# Mutating an antibody Fv against a Sulfolobaceae UPF0033 domain-containing protein

The target is a UPF0033 domain-containing protein from Sulfolobaceae, or possibly one domain of it: MIEEMDLTSFECPEPFMKVVAKLMKIENGELKIRYKDPKCREMLLEAMKLMNCKVLEDSQQDGIFFMHIKKESSSSEKPKKIELTGGC

The starting Fv, with its heavy (H:) and light (L:) chains each numbered sequentially: VH: QVQLVQSGAEVKKPGASVKLSCKASGYTFTGYYIHWVRQAPGQSLEWLGWIYPKVGVIQYSQKFQDRVTITRDTSARTSYMELSSLRSGDTAVYFCARAVSFLLRSILDYWGKGTLVTVSS VL: DIQMTQSPDSLAVSLGERATINCKSSQSLYLDVFGENLLAWYQQKPGQPPKVLIYWASNRASGVPDRFSASGSGTDFTLTISSLQAADVAVYYCHQSLDYPLTFGQGTKVEIK

All structures and binding effects here are computed predictions, so experiments might show something different.

## Design 1: Y to S at position H:52, N to T at L:59, Y to F at L:100

Predicted affinity is lower than for the starting Fv. Originally, H:Y52 lies against target M43 and E46 and hydrogen-bonds to E46, L:N59 hydrogen-bonds to target K81, and L:Y100 touches target M17. The variant has no reliable bound structure, but serine is probably too short to replace the tyrosine's contacts.

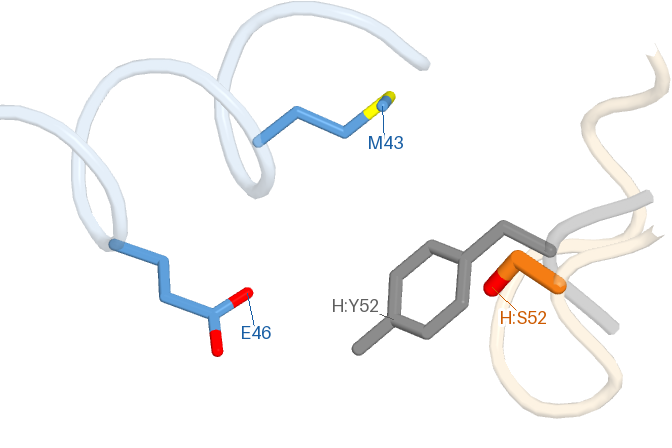
Y to S at position H:52 near target M43 and E46, with the old side chain gray, the new one orange and target residues blue. Dashes in these pictures mark polar contacts in a single prediction; the discussion ignores those that don't recur across predictions.

## Design 2: V to Q at position H:57, F to M at H:102, Y to L at H:110

These mutations are predicted to impair binding. In the starting Fv, H:V57 nestles among target C12, P13, K39 and M43, H:F102 meets target F16, and H:Y110 grazes target T85. The new contacts are uncertain, though polar glutamine may suit the valine's largely nonpolar surroundings poorly.

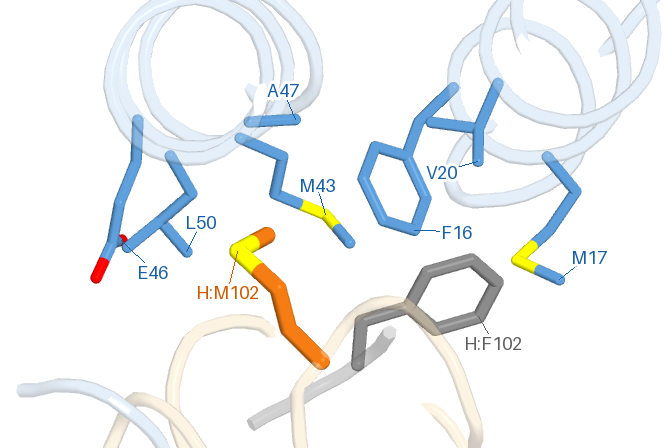
F to M at position H:102, with target residues including F16, M17 and L50.

## Design 3: Y to S at position H:52, R to Y at H:98, F to L at H:102

The combination is computed to be unfavorable and cannot be placed confidently on the target. It removes the rings that contact target M43, E46 and F16, which may cost packing. H:R98 only brushes target T85, but could help shape the CDR-H3 loop.

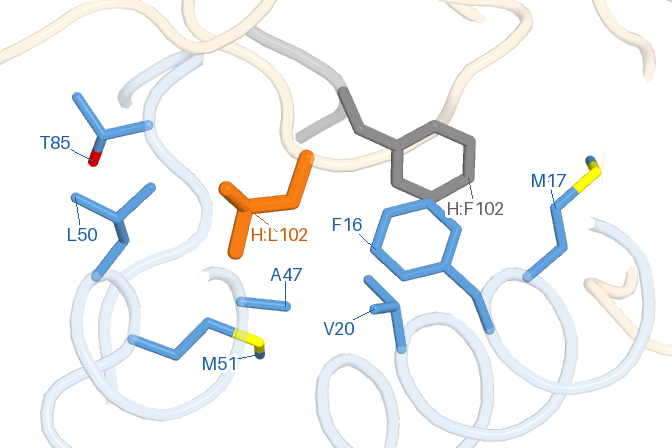
F to L at position H:102, with target residues including F16, V20 and L50.

## Design 4: W to Q at position H:50, L to I at H:103, Y to H at L:100

Predicted affinity decreases. All three original residues cover hydrophobic target surface: H:W50 on P13 and M43, H:L103 on V20, L50 and M51, and L:Y100 on M17. No dependable pose emerges, but the smaller, more polar glutamine and histidine plausibly cover it less well.

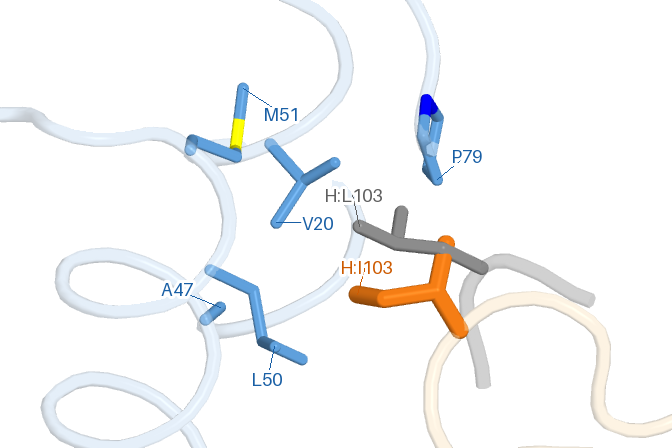
L to I at position H:103, with target V20, A47, L50, M51 and P79.

## Design 5: Y to T at position H:52, K to R at H:54, V to K at H:100

This design has lower predicted affinity than the start. H:K54 forms salt bridges with target E42 and E46, and H:V100 rests on target I82. Arginine keeps the positive charge, so losing the H:Y52 ring or charging a hydrophobic contact seems the likelier cause, though the new arrangement is unresolved.

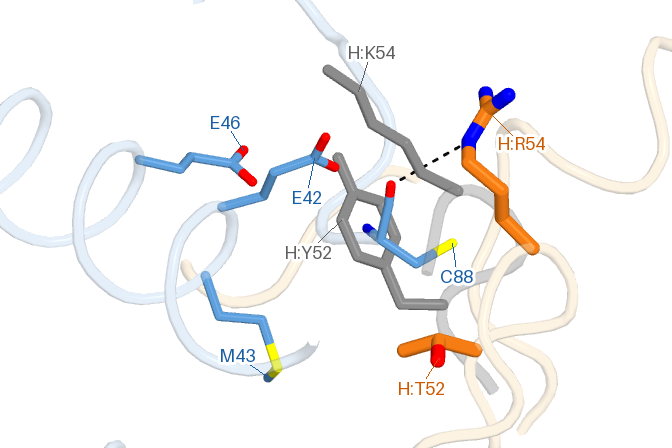
K to R at position H:54 and Y to T at H:52, with target E42, M43, E46 and C88.

## Design 6: D to E at position H:109, L to I at L:31

The pair is predicted to impair binding. H:D109 has no stable target contact, while L:L31 leans on target M24. Both mutations are conservative, and without a trustworthy pose the contacts do not explain the loss.

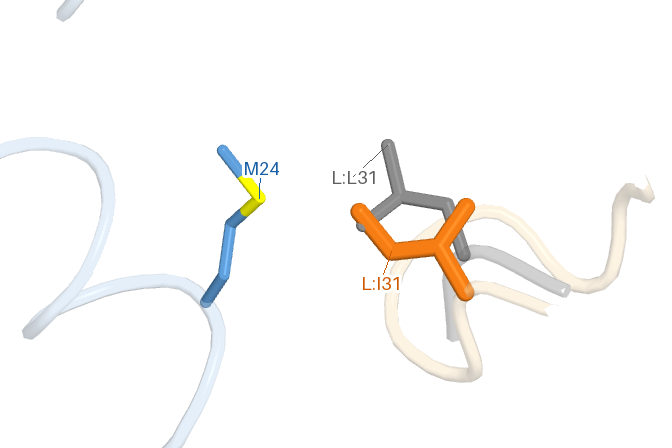
L to I at position L:31 beside target M24, overlaid on the earlier pose.

## Design 7: V to D at position H:55, A to F at L:61

Computed affinity decreases, and the binding mode is uncertain. H:V55 sits against target E42 and M43, so aspartate would bring a negative charge close to another, probably causing repulsion. L:A61 only skims target L84, but a bulky ring there could also contribute.

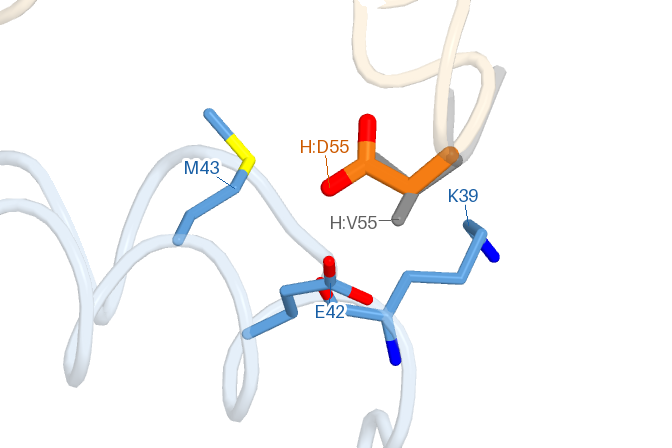
V to D at position H:55 near target K39, E42 and M43, overlaid on the earlier pose.

## Design 8: Y to F at position H:52, V to D at H:55, Y to K at H:110

Together these are computed to be unfavorable, with no reliable complex. Phenylalanine keeps the H:52 ring but lacks the hydroxyl to bond with target E46, and aspartate again replaces the valine beside target E42. H:Y110 has only a marginal contact with target T85 to lose.

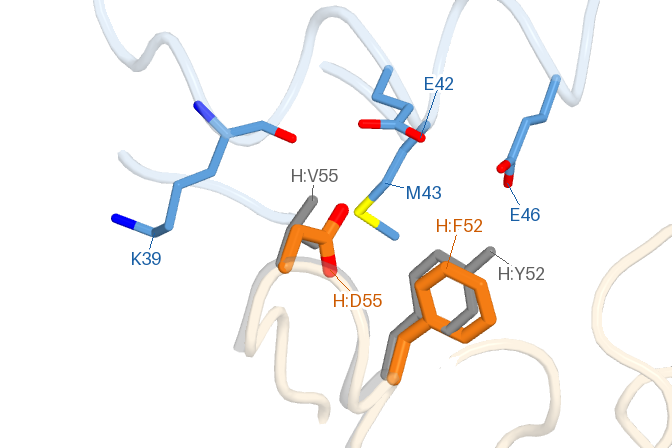
V to D at position H:55 and Y to F at H:52 near target E42, M43 and E46, overlaid on the earlier pose.

## Design 9: Y to S at position H:110, G to E at L:35, N to D at L:59

Predicted affinity is lower. H:Y110 and L:G35 lightly touch target T85 and K78, respectively, and L:N59 hydrogen-bonds to target K81. Acidic side chains near lysines look attractive, yet no convincing pose results. One possibility is that the loop needs glycine's backbone freedom.

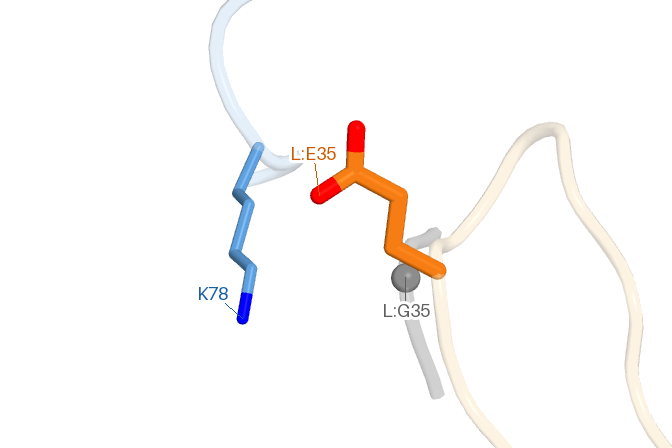
G to E at position L:35 beside target K78, overlaid on the earlier pose.

## Design 10: F to Y at position L:34, Y to F at L:55

Predicted affinity is essentially unchanged, so the start remains the best design so far. The L:34 residue trades target P79 for packing on M24 and a backbone hydrogen bond with K78. L:F55 keeps target L84 and adds K81. Losses elsewhere may cancel these gains: H:Y52, H:V100 and L:W56 stop packing against target E46, I82 and K81, respectively.

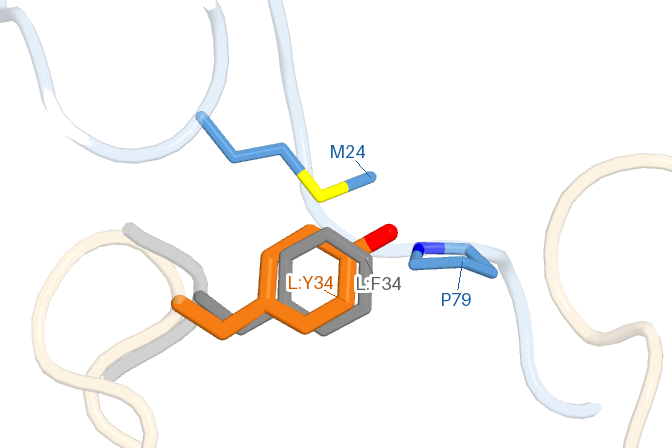
F to Y at position L:34 with target M24 and P79, the old binder overlaid on the new pose.

## Design 11: W to Y at position H:50, D to R at H:109, F to A at L:34

This set is predicted to impair binding, and its contacts cannot be assigned. It shrinks the ring that meets target P13 and M43 and removes the one on target P79. Less buried surface may be responsible, as may the charge reversal within CDR-H3.

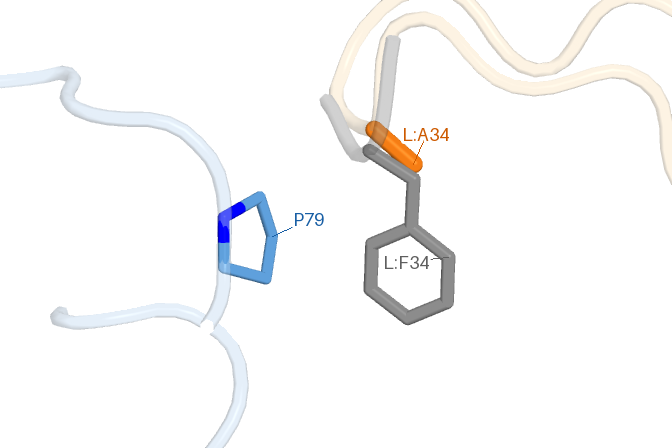
F to A at position L:34 beside target P79, overlaid on the earlier pose.

## Design 12: I to T at position H:58, F to L at L:34

Predicted affinity is much higher, making this the best design so far, and both mutations carry forward. Their own contacts explain little. H:I58 grazes target P13, and threonine grazes C12 as well. L:F34 rests on target P79, whereas leucine only brushes K78 and P79.

However, the pose shifts. H:L104, initially against target I82, now covers target F16 and M17, which H:F102 and L:Y100 give up. The gain may come from this reseating on a hydrophobic helix surface, and neither mutation can be credited alone.

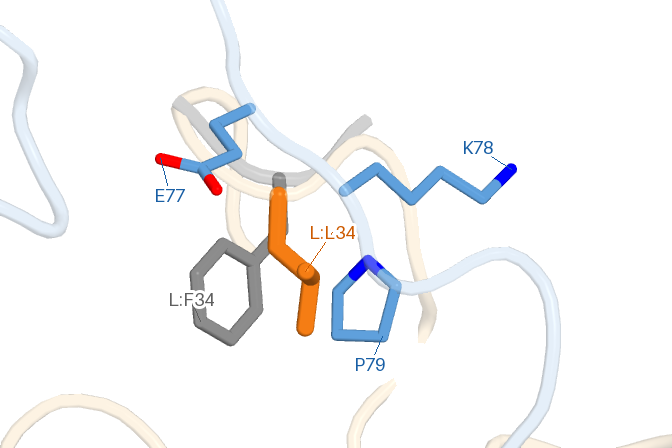
F to L at position L:34, with target E77, K78 and P79.

## Design 13: V to N at position H:55, V to K at H:100, L to S at L:31

Relative to design 12, predicted affinity decreases sharply. In that design, H:V55 contacts target E42 and M43, H:V100 contacts target I82 and L84, and L:L31 contacts target M24. Making all three polar or charged probably disrupts hydrophobic packing, although no firm pose is available to show it.

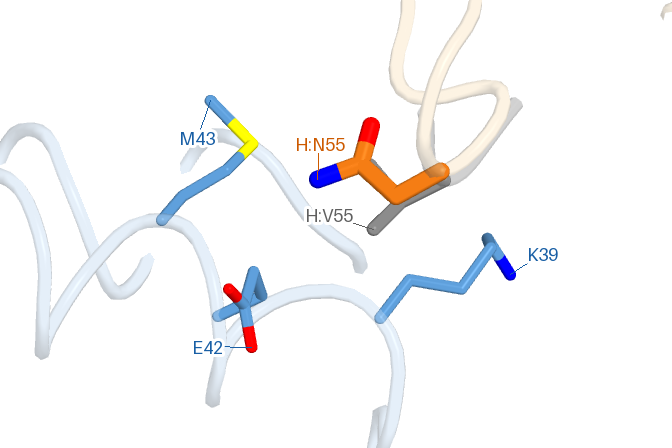
V to N at position H:55 near target K39, E42 and M43, overlaid on the earlier pose.

## Design 14: L to W at position H:104, S to T at L:62

These mutations are computed to be unfavorable. The pose shifts, and H:W104 lies on target P79 instead of F16 and M17, which return to H:F102 and L:Y100. L:T62 makes a backbone-to-backbone hydrogen bond with target L84, which serine hardly reaches. Tryptophan may be too large for the leucine's site, undoing the arrangement of design 12.

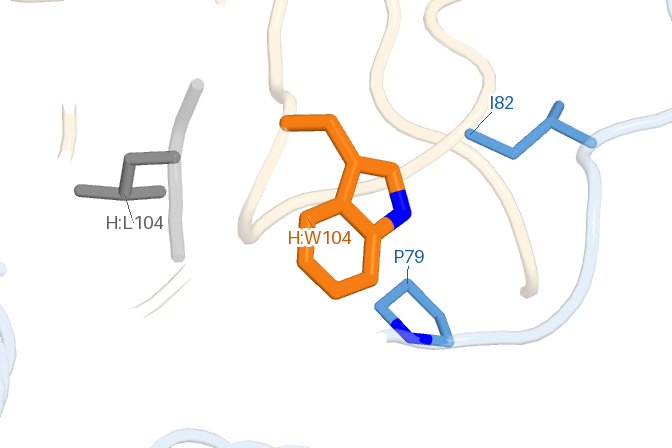
L to W at position H:104 with target P79 and I82, the old binder overlaid on the new pose.

## Design 15: Y to I at position H:52, V to A at H:55, L to S at L:31

Predicted affinity is far lower than for design 12, with no well-defined complex. Isoleucine cannot reproduce the tyrosine's hydrogen bond to target E46. Alanine and serine also offer less surface to target E42, M43 and M24, so several losses may add up.

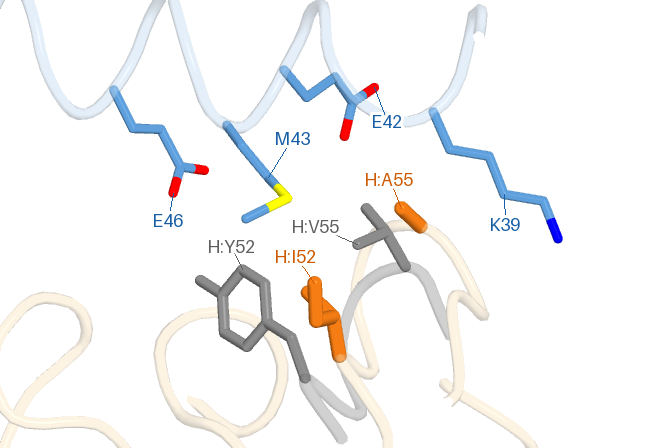
Y to I at position H:52 and V to A at H:55, with target K39, E42, M43 and E46.

## Design 16: L to R at position H:104, Y to E at H:110, L to M at L:31

The trio is predicted to impair binding severely. Beforehand, H:L104 covers target F16 and M17, L:L31 meets target M24, and H:Y110 has no lasting contact. The new geometry is unclear, but a charged arginine on the nonpolar patch is a plausible cause.

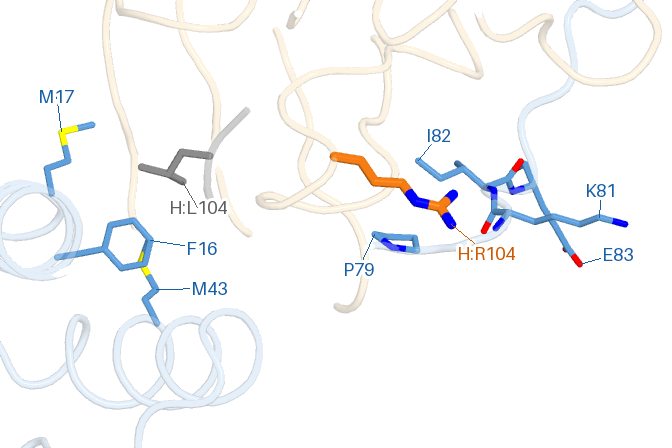
L to R at position H:104 with target residues including F16, M17 and I82, overlaid on the earlier pose.

## Design 17: F to Y at position H:102, R to F at H:105, V to Y at L:33

Predicted affinity increases greatly over design 12, and all three mutations carry forward into the best design so far. H:Y102 keeps the phenylalanine's contact with target L50 and adds P79 and I82, spanning a helix and the C-terminal loop. H:F105 settles against target M24, which arginine only grazes. L:Y33 retains the valine's contact with target M24 and extends to M51.

Aromatic rings pair well with flexible methionine side chains, so broader hydrophobic packing probably explains the gain. The share of each mutation is unknown.

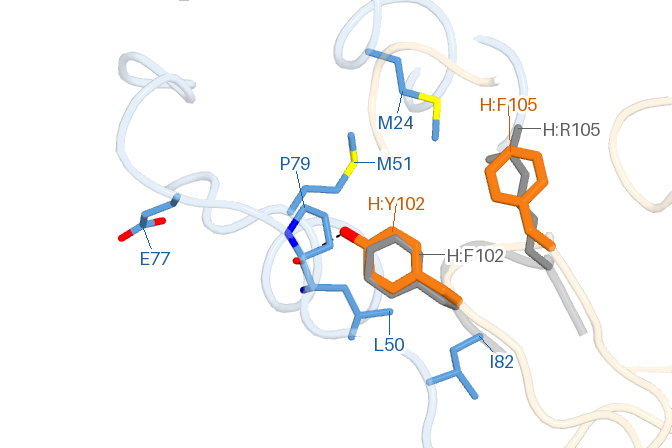
F to Y at position H:102 and R to F at H:105, with target residues including M24, L50, P79 and I82.

## Design 18: Y to I at position H:102, Y to V at H:110, L to V at L:31

Against design 17, this combination is computed to be strongly unfavorable. In a shifted pose, H:I102 contacts target F16, M43 and A47 instead of L50, P79 and I82. The valines at H:110 and L:31 lose faint contacts with target T85 and M24.

H:L103 loses target A47, and H:L104 loses target F16 and M17, suggesting that isoleucine displaces its neighbors. New light-chain contacts with target K25 and K78, including a salt bridge from L:E36 to K78, apparently do not compensate.

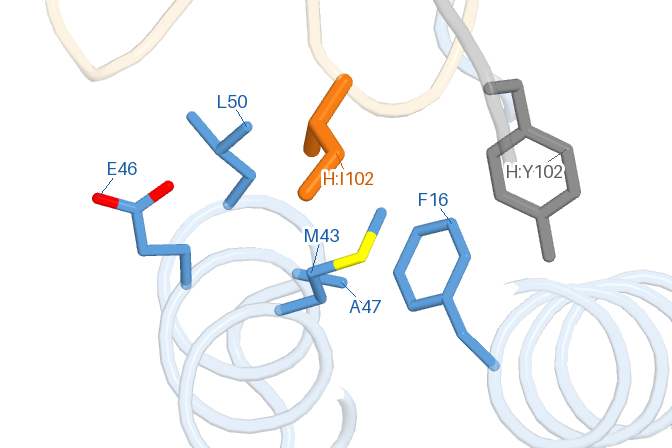
Y to I at position H:102 with target residues including F16, M43 and A47, the old binder overlaid on the new pose.

## What this target wants from a binder

Design 17 is the best overall, with a confidently modelled interface and far higher predicted affinity than the start. It carries H:T58, H:Y102, H:F105, L:Y33 and L:L34.

Its sequence: VH: QVQLVQSGAEVKKPGASVKLSCKASGYTFTGYYIHWVRQAPGQSLEWLGWIYPKVGVTQYSQKFQDRVTITRDTSARTSYMELSSLRSGDTAVYFCARAVSYLLFSILDYWGKGTLVTVSS VL: DIQMTQSPDSLAVSLGERATINCKSSQSLYLDYLGENLLAWYQQKPGQPPKVLIYWASNRASGVPDRFSASGSGTDFTLTISSLQAADVAVYYCHQSLDYPLTFGQGTKVEIK

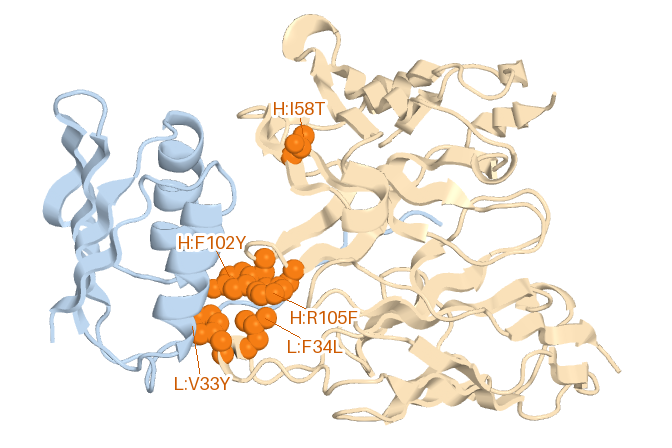
The final complex, with the target pale blue, the binder pale orange and side chains that differ from the start as orange spheres.

The predictions favor a hydrophobic CDR-H3 spread across the target's helices, with H:L104 on F16 and M17, and H:L103 on A47, L50 and M51. Around these leucines they favor a group of aromatics: H:F105 and L:Y33 on target M24, and H:Y102 bridging target L50 to P79 and I82. H:V100 and H:I107 supply aliphatic surface for target I82 and L84, supported by L:Y55 and L:W56.

In CDR-H2, the favored pattern combines packing with polar pairing. H:W50, H:V55 and H:V57 cover the region around target P13 and M43, while the H:Y52 hydroxyl and positive H:K54 complement the target's acidic E42 and E46.

The predictions argue against replacing H:Y52 or L:L31, putting a smaller or polar residue at H:55, adding charge at H:100 or H:104, enlarging H:104, or removing the ring at H:102. Each of these mutations appears only alongside others, so the cautions are inferences from combinations.